# Reshaping an antibody interface with ribosomal protein bS6

Target, small ribosomal subunit protein bS6: MRHYEIVLLVHPDQSEQVPAMLERYKTLVTAANGKVHRVEDWGRFQLAYMINKLAKAHYLCLNIECSKETLAEIETGFRFNDAVLRHLTVKRDKAETGPSAVMKRVEKEEARKSSQQETAA

Starting antibody Fv: VH: QVQLVQSGAEVKKPGASVKVSCKASGYTFPFEFAHWVRQAPGQGLEWMGYIDVHYGDTKYNEKFKGKATMTSDTSASTAYMELSSLRSDDTAVYYCARLSLMKILPPYWGQGTTVTVSS VL: DIVMTQSPSTLSASVGDRVTITCKASQSVGRNLAWYQQKPGKAPKLLISDASSLQSGVPSRFSGSGSGTEFTLTISSLQPDDFATYFCQQENNDQWTFGQGTKLEIK

Here is the predicted structure of the unmutated complex.
């Protein structure tokens, strides 16, 4: 069992499917006696470069503990899912359970936008 | 905060090669791209190309095809650039800059690696 | 390929002066233009992205404007810390192109 961090880019029109996608990946991990340590939904964001003619993507971050074989099965699922644009998998030394630096930045930006909307209104 | 650390300065003779590294830390930023930029003494910034660290896809400035070879080690979040057949006009500071596809994340620059080529 | 041309190449100015640096692209880059500051022996520092968006921690005396093919970096009241070389950079595609730089020197 190894610790992995997976960043997923999901097609922006598939944001409503994200909860179902996450549940499927969690089930793959737990059914193989792995653990899901953290799941973060970063939301839809502008891309620095267009991919597949898309200017935005829905970002997710999963921190899991599973075997190499389970990881390979999960990644195969990404390749056959048209809603998954890209993924980045990084091996980690330990379980990640607290909010990521990216999640903290996302939350700060959302709070700033909400404050600006209230002030302008 | 993300930190980029590049390998130390190198002094090489003409005809040798050098491999510069660029390691990202300060997880959990997705740093899909490593761009390489050189700066000869007293000169401006010159883009050399990029590598997608996760997929290994590369794009080179035509000027550096055959001179530079970009590779990555995804598990270490490290990008590499090897320069071959060094000449004195390859003397420069070589920067890596890491970029996420997530546009709200700023690009991050390494401190630079000085490569000096002299006989 | 997109060519970025900066003017002037060297600019002499005094503390308190208003300084303007121009960057021209050989074809439209929309608003996908960045400005960098570089001091001797240091990596470039991003000042402005998307033509006019000021980076966190950059003093408000820096401003950027323009779109398409012409862009301007302005320093409204020059401070001693601002003497450096400035580069524009286009990001309209996955290739980067830098202007040749503008060296801002103390008069």
């Amino acid at each position: 069992m190894r610790h992995y961090e997976i960043v997923l880019l999901v097609h922006p029109d598939q944001s409503e499917q994200v909860p179902a996608m996450l549940e499927r990946y969690k089930t793959l991990v737990t059914a193989a006696n792995g653990k899901v340590h953290r799941v973060e939904d970063w939301g839809r964001f502008q891309l620095a470069y267009m991919i597949n003619k898309l200017a935005k993507a829905h970002y997710l971050c999963l921190n899991i503990e599973c075997s190499k074989e389970t990881l390979a099965e999960i990644e195969t699922g990404f390749r056959f899912n048209d809603a998954v644009l890209r993924h980045l998998t990084v091996k980690r030394d330990k379980a990640e359970t607290g909010p990521s630096a990216v999640m903290k930045r996302v939350e700060k930006e959302e709070a700033r936008k909400s404050s600006q909307q209230e002030t302008a209104a | 905060q993300v930190q980029l650390v590049q390998s130390g300065a190198e002094v090489k003779k003409p005809g040798a090669s050098v491999k510069v590294s660029c390691k990202a830390s300060g997880y959990t930023f997705p740093f899909e791209f490593a761009h390489w930029v050189r700066q000869a003494p007293g000169q401006g910034l010159e883009w050399m190309g990029y590598i997608d660290v996760h997929y290994g896809d590369t794009k080179y400035n035509e000027k550096f095809k055959g001179k530079a070879t970009m590779t990555s080690d995804t598990s270490a979040s490290t990008a590499y650039m090897e320069l071959s057949s060094l000449r004195s006009d390859d003397t420069a500071v070589y920067y890596c800059a890491r970029l996420s596809l997530m546009k709200i994340l700023p690009p991050y620059w390494g401190q630079g690696t000085t490569v000096t080529v002299s006989s | 390929d997109i060519v970025m041309t900066q003017s002037p190449s060297t600019l002499s100015a005094s503390v308190g002066d208003r300084v303007t640096i121009t960057c021209k692209a050989s074809q439209s880059v929309g608003r996908n233009l960045a400005w960098y500051q570089q001091k001797p022996g240091k990596a470039p520092k991003l000042l402005i992205s998307d033509a006019s968006s000021l980076q966190s921690g950059v003093p408000s005396r820096f401003s950027g404007s323009g779109s398409g093919t012409e862009f301007t970096l302005t320093i409204s009241s020059l401070q001693p810390d601002d003497f450096a070389t400035y580069f524009c950079q286009q990001e309209n595609n996955d290739q980067w192109t830098f202007g040749q730089g503008t060296k801002l020197e103390i008069k």

The site spanned target strands bearing V7, W42, F45, Y59, R86 and L88, the loop around Y49, and a helix carrying V102 and R105. Antibody residues are marked HC (heavy chain) or LC (light chain), and unmarked residues belong to the target. Numbering is sequential along each chain.

All structures and outcomes were computed, and none was checked by experiment. Each design was compared with its parent, the best design up to that point.

## Design 1

With HC E32D/D52I/K103R, predicted affinity fell. In the parent, HC D52 formed a salt bridge with R86, HC E32 grazed that arginine, and HC K103 made a backbone hydrogen bond with Q46. No reliable pose emerged, but isoleucine cannot pair with a charge, so losing the bridge was a plausible cost.

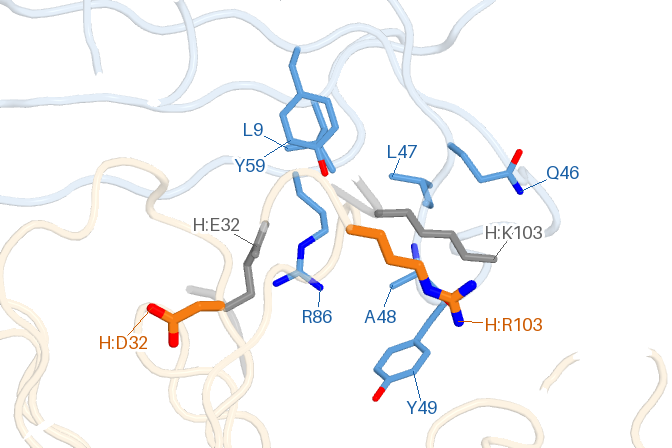
HC K103R/E32D overlaid on the parent's pose near Q46, A48 and R86, with old side chains gray, new ones orange and target residues blue. These views use one predicted model apiece and draw its polar contacts as dashes; a bond that most other predictions lack is treated as absent in the text.

## Design 2

HC D52I/H54E was strongly disfavored by the calculation. It again removed an acidic partner of R86, and put a charge where HC H54 had rested against hydrophobic L88. Either could have hurt, though the model could not place this variant with confidence.

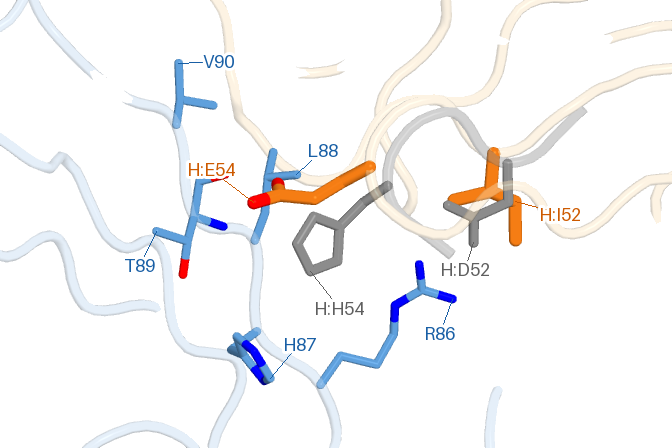
HC H54E/D52I overlaid on the parent's pose beside R86, H87 and L88.

## Design 3

HC H54L/M102I was predicted to bind far worse. HC H54 had touched L88, while HC M102 in CDR-H3 had nestled among W42, F45, Y59 and V102. Both new side chains were hydrophobic, like those surfaces, and without a dependable pose the loss remained unexplained.

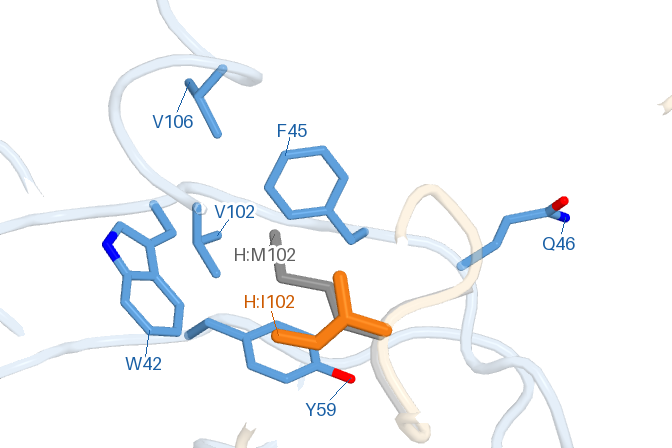
HC M102I among W42, F45, Y59 and V102.

## Design 4

Predicted affinity fell sharply with HC S100L/M102E. HC S100 had only brushed A48, so leucine may have lacked room. Glutamate at HC 102 would have brought a charge into an aromatic pocket, which is usually costly. The new pose was too uncertain to check either idea.

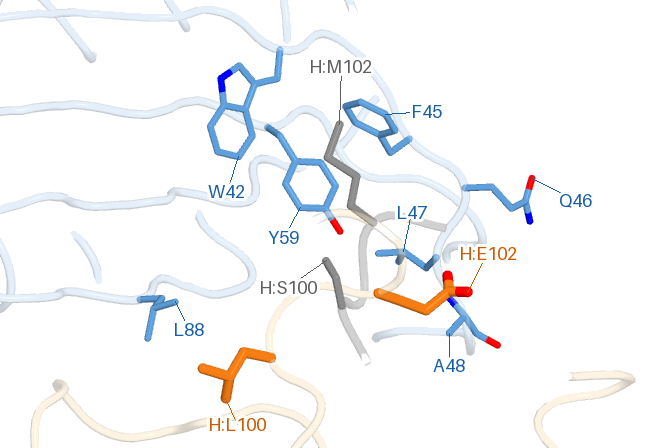
HC M102E/S100L with W42, F45, A48 and Y59.

## Design 5

With HC A34S/D57E/I104A, predicted affinity rose, and this became the parent. HC E57 in CDR-H2 formed a salt bridge with R86 that the shorter aspartate had not made. HC 104 traded contact with F45 for E110, and HC 34 stayed off the target. The longer acid may have helped, but its effect was not isolated.

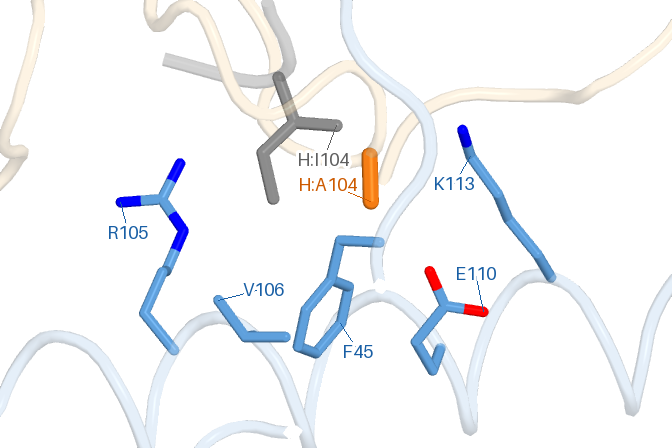
HC I104A with F45, V106 and E110.

## Design 6

The calculation favored HC P30I/Y55T, and both replacements were carried forward. HC I30 in CDR-H1 kept proline's contacts with V7 and V102 but left W42. HC T55 gave up tyrosine's contacts with R86 and the H87 backbone. Nearby, HC Y27 gained a hydrogen bond to E5, and HC F29 settled against E5 and V7. Removing the rigid proline may have let the loop fit the strands more closely.

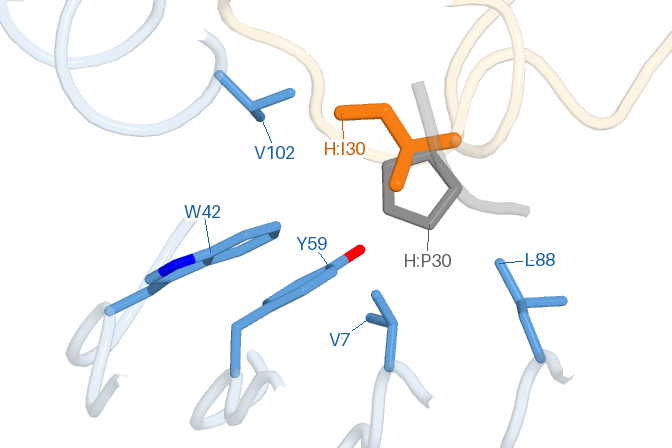
HC P30I near V7, W42 and V102.

## Design 7

HC L105D with LC D94K was much less likely to bind, by the model. HC 105 exchanged hydrophobic contact with V106 for a salt bridge to R105, while LC 94 still lay against Y49. The antibody shifted, and HC Y27 lost its hydrogen bond to E5. The new salt bridge evidently did not cover the losses.

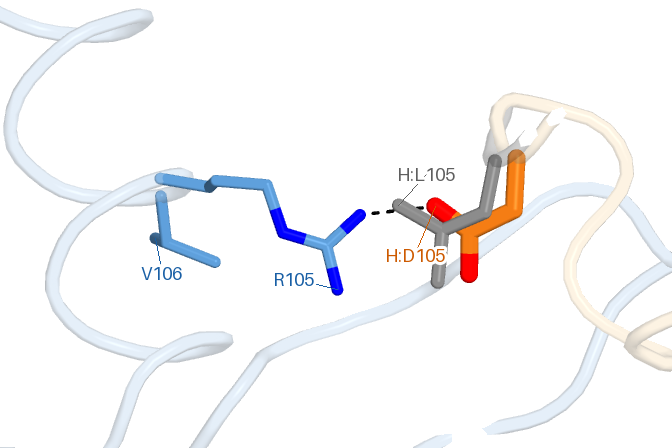
HC L105D beside R105 and V106.

## Design 8

HC I30L/L105V was expected to hurt binding. HC L30 met W42 instead of V7 and V102, and the shorter HC V105 left V106 and only skimmed R105. A salt bridge from HC E32 to R86 also disappeared. Reduced contact with the helix may have contributed.

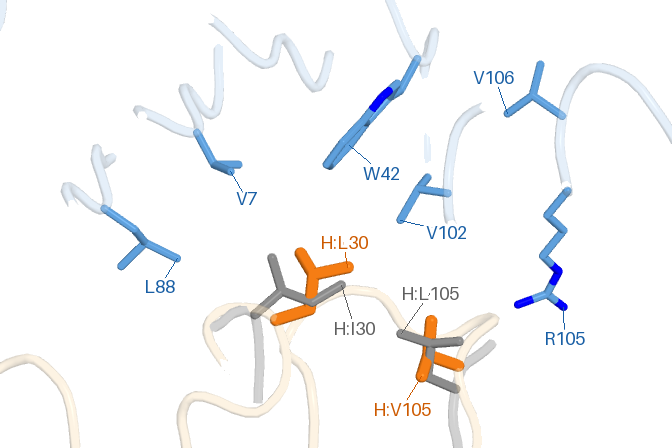
HC I30L/L105V with V7, W42, R105 and V106.

## Design 9

HC I30P/A104S was predicted to bind worse. HC S104 made a hydrogen bond to E110, which alanine had simply touched, and HC P30 added W42 to its neighbors. However, HC F29 moved off E5, V7 and L88 toward V102, suggesting that proline drew its neighbor away from the strands.

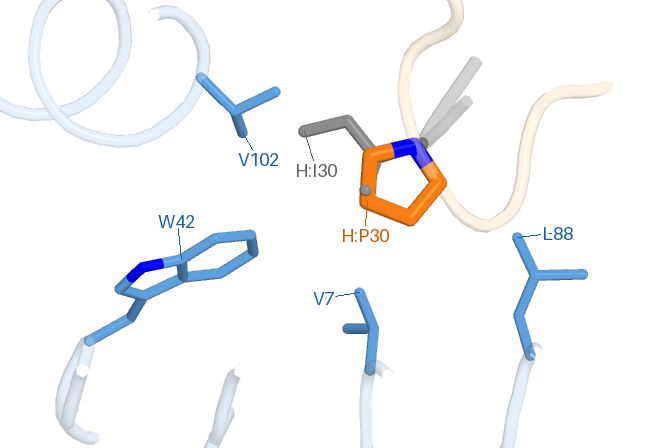
HC I30P near V7, W42, L88 and V102.

## Design 10

HC A104G with LC V29I/Q55A left predicted affinity about the same, and the parent was retained. HC G104 lost contact with E110, LC A55 lost faint contacts with R112 and Q116, and LC 29 had no lasting contact either way. These peripheral interactions appeared to matter little.

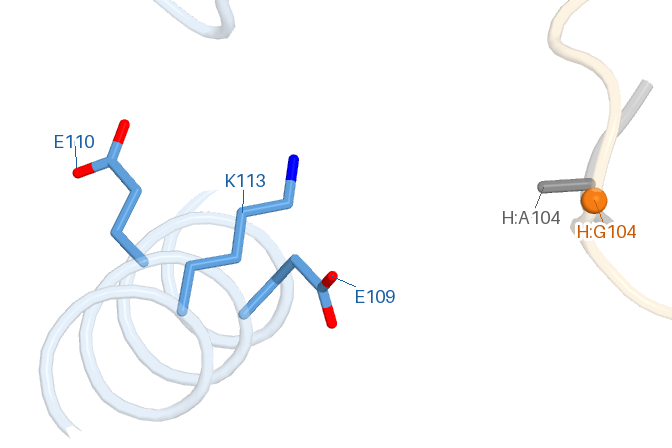
HC A104G near E109, E110 and K113.

## Design 11

The calculation heavily disfavored HC S100V with LC E91S. Both positions just grazed A48 before and after, so their own contacts did not explain the result. Farther away, HC Y27 lost its hydrogen bond to E5 and HC F29 left that residue, hinting at an indirect effect.

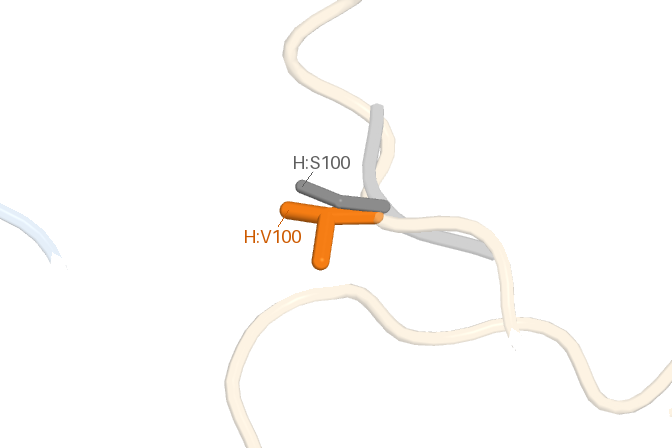
HC S100V, with no target residue near enough to show.

## Design 12

HC I30P/A104S with LC D94G brought a large fall in predicted affinity. HC P30 touched V7 and W42, HC S104 grazed F45, and HC F29 again moved toward the helix. LC G94 kept little of aspartate's contact with Y49. Only this replacement distinguished the design from design 9, so the steeper fall suggested that the LC D94 side chain mattered.

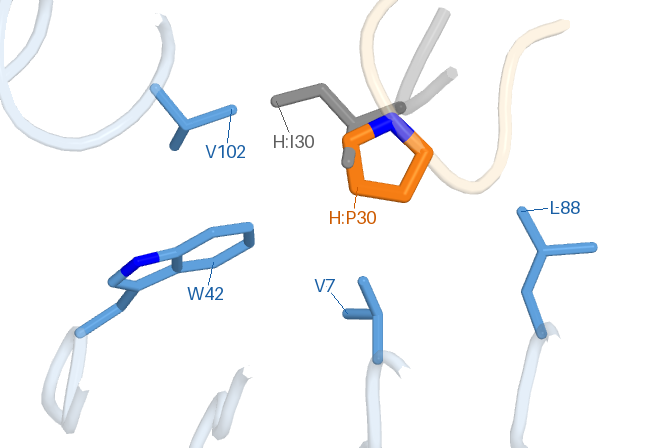
HC I30P with V7, W42, L88 and V102.

## Design 13

HC F29V/I30L was predicted to bind better and became the parent. The smaller HC V29 kept V7, L88 and V90 while releasing E5 and T89. HC L30 kept V7 and exchanged V102 for W42 and Y59. Because the same leucine had been part of a loss in design 8, its value may have depended on a smaller neighbor, or been masked there by HC L105V.

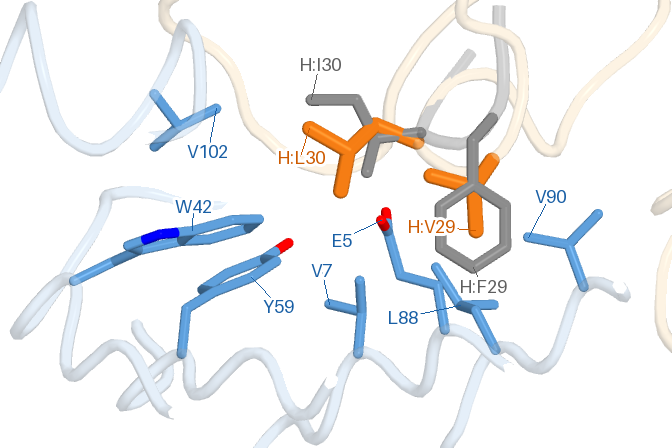
HC F29V/I30L among V7, W42, Y59, L88 and V90.

## Design 14

Predicted binding was essentially unchanged by HC F33Y/M102I, which was not carried forward. HC Y33 lay against Y49 as phenylalanine had, and HC I102 retained F45 and Y59 but lost W42. Isoleucine was thus tolerated here, which cast suspicion on HC H54L in design 3, although the parents differed.

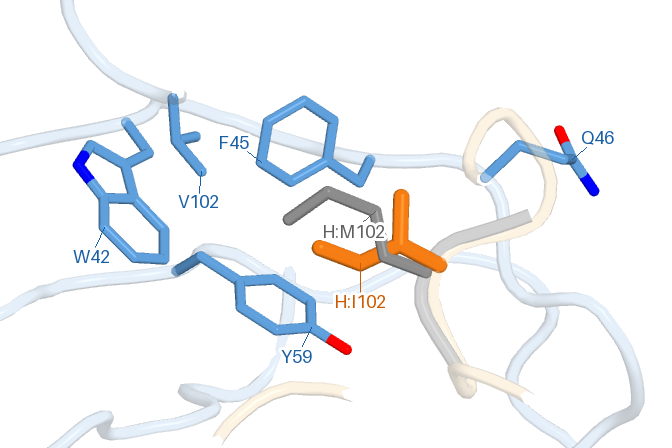
HC M102I beside W42, F45 and Y59.

## Design 15

HC V29F/L30P with LC N92G was expected to hurt binding greatly. The pose changed, and HC F29 lay against V102 and R105 rather than the strands. HC P30 exchanged Y59 for V102, while LC 92 remained off the target. The HC Y27 bond to E5 and the HC E32 bridge to R86 both broke, again consistent with proline misplacing this loop.

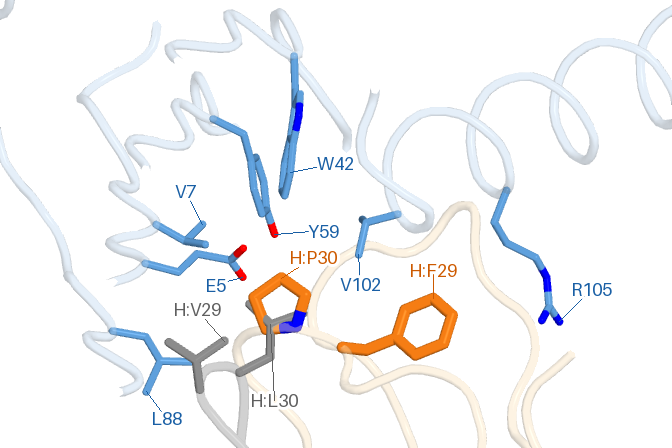
HC L30P/V29F with V7, W42, V102 and R105.

## Design 16

By the model, HC E32Y/F33L was less likely to bind. HC E32 had paired with R86 and touched L88, whereas tyrosine used its backbone to hydrogen-bond with Y49. HC L33 still met Y49, but the antibody moved and HC Y27 left E5. Losing the charge pair was a likely contributor.

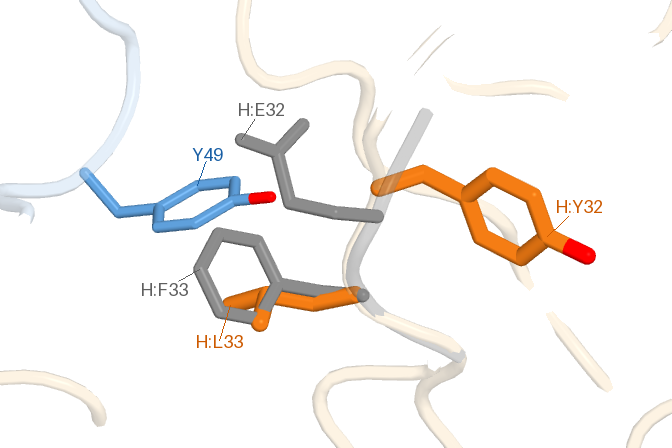
HC E32Y/F33L near Y49, with the parent overlaid on the new pose.

## Design 17

Predicted affinity fell steeply for HC E32Y with LC D94G. In a shifted pose, HC Y32 found no stable partner to replace R86, and LC G94 scarcely reached Y49. Weakening both contacts together may have accounted for the size of the fall.

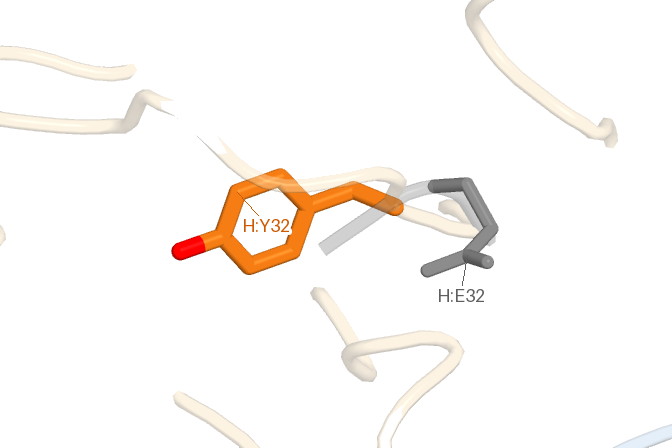
HC E32Y with the parent overlaid on the new pose and no target residue near enough to show.

## What the predictions favored

Design 13 was the best overall: VH: QVQLVQSGAEVKKPGASVKVSCKASGYTVLFEFSHWVRQAPGQGLEWMGYIDVHTGETKYNEKFKGKATMTSDTSASTAYMELSSLRSDDTAVYYCARLSLMKALPPYWGQGTTVTVSS VL: DIVMTQSPSTLSASVGDRVTITCKASQSVGRNLAWYQQKPGKAPKLLISDASSLQSGVPSRFSGSGSGTEFTLTISSLQPDDFATYFCQQENNDQWTFGQGTKLEIK

It carried HC F29V/P30L/A34S/Y55T/D57E/I104A and was predicted to bind far better than the starting antibody.

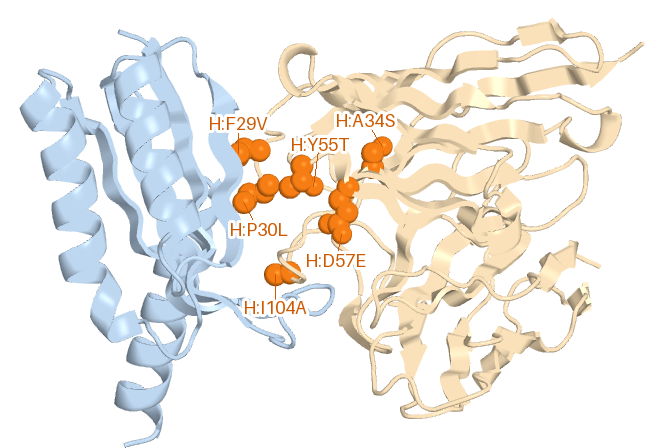
The final complex, with the target pale blue, the antibody pale orange and side chains changed from the start as orange spheres.

The predictions favored aliphatic side chains at HC 29 and 30, with valine and leucine together covering V7, W42, Y59, L88 and V90, beside a hydrogen bond from HC Y27 to E5. They also favored acids at HC 32 and 52 to pair with R86, and histidine at HC 54 against L88.

In CDR-H3, a hydrophobic residue at HC 102, methionine or in one setting isoleucine, suited F45 and Y59. HC L101 and HC K103 made backbone hydrogen bonds with A48 and Q46, while HC L101, an aromatic HC 33 and LC D94 surrounded Y49.

The predictions argued against proline at HC 30, larger hydrophobic residues at HC 100, a negative charge at HC 102 or 105, and removing the acids at HC 32, HC 52 or LC 94. Because the replacements came in groups, most of these preferences remained inferences from recurring patterns.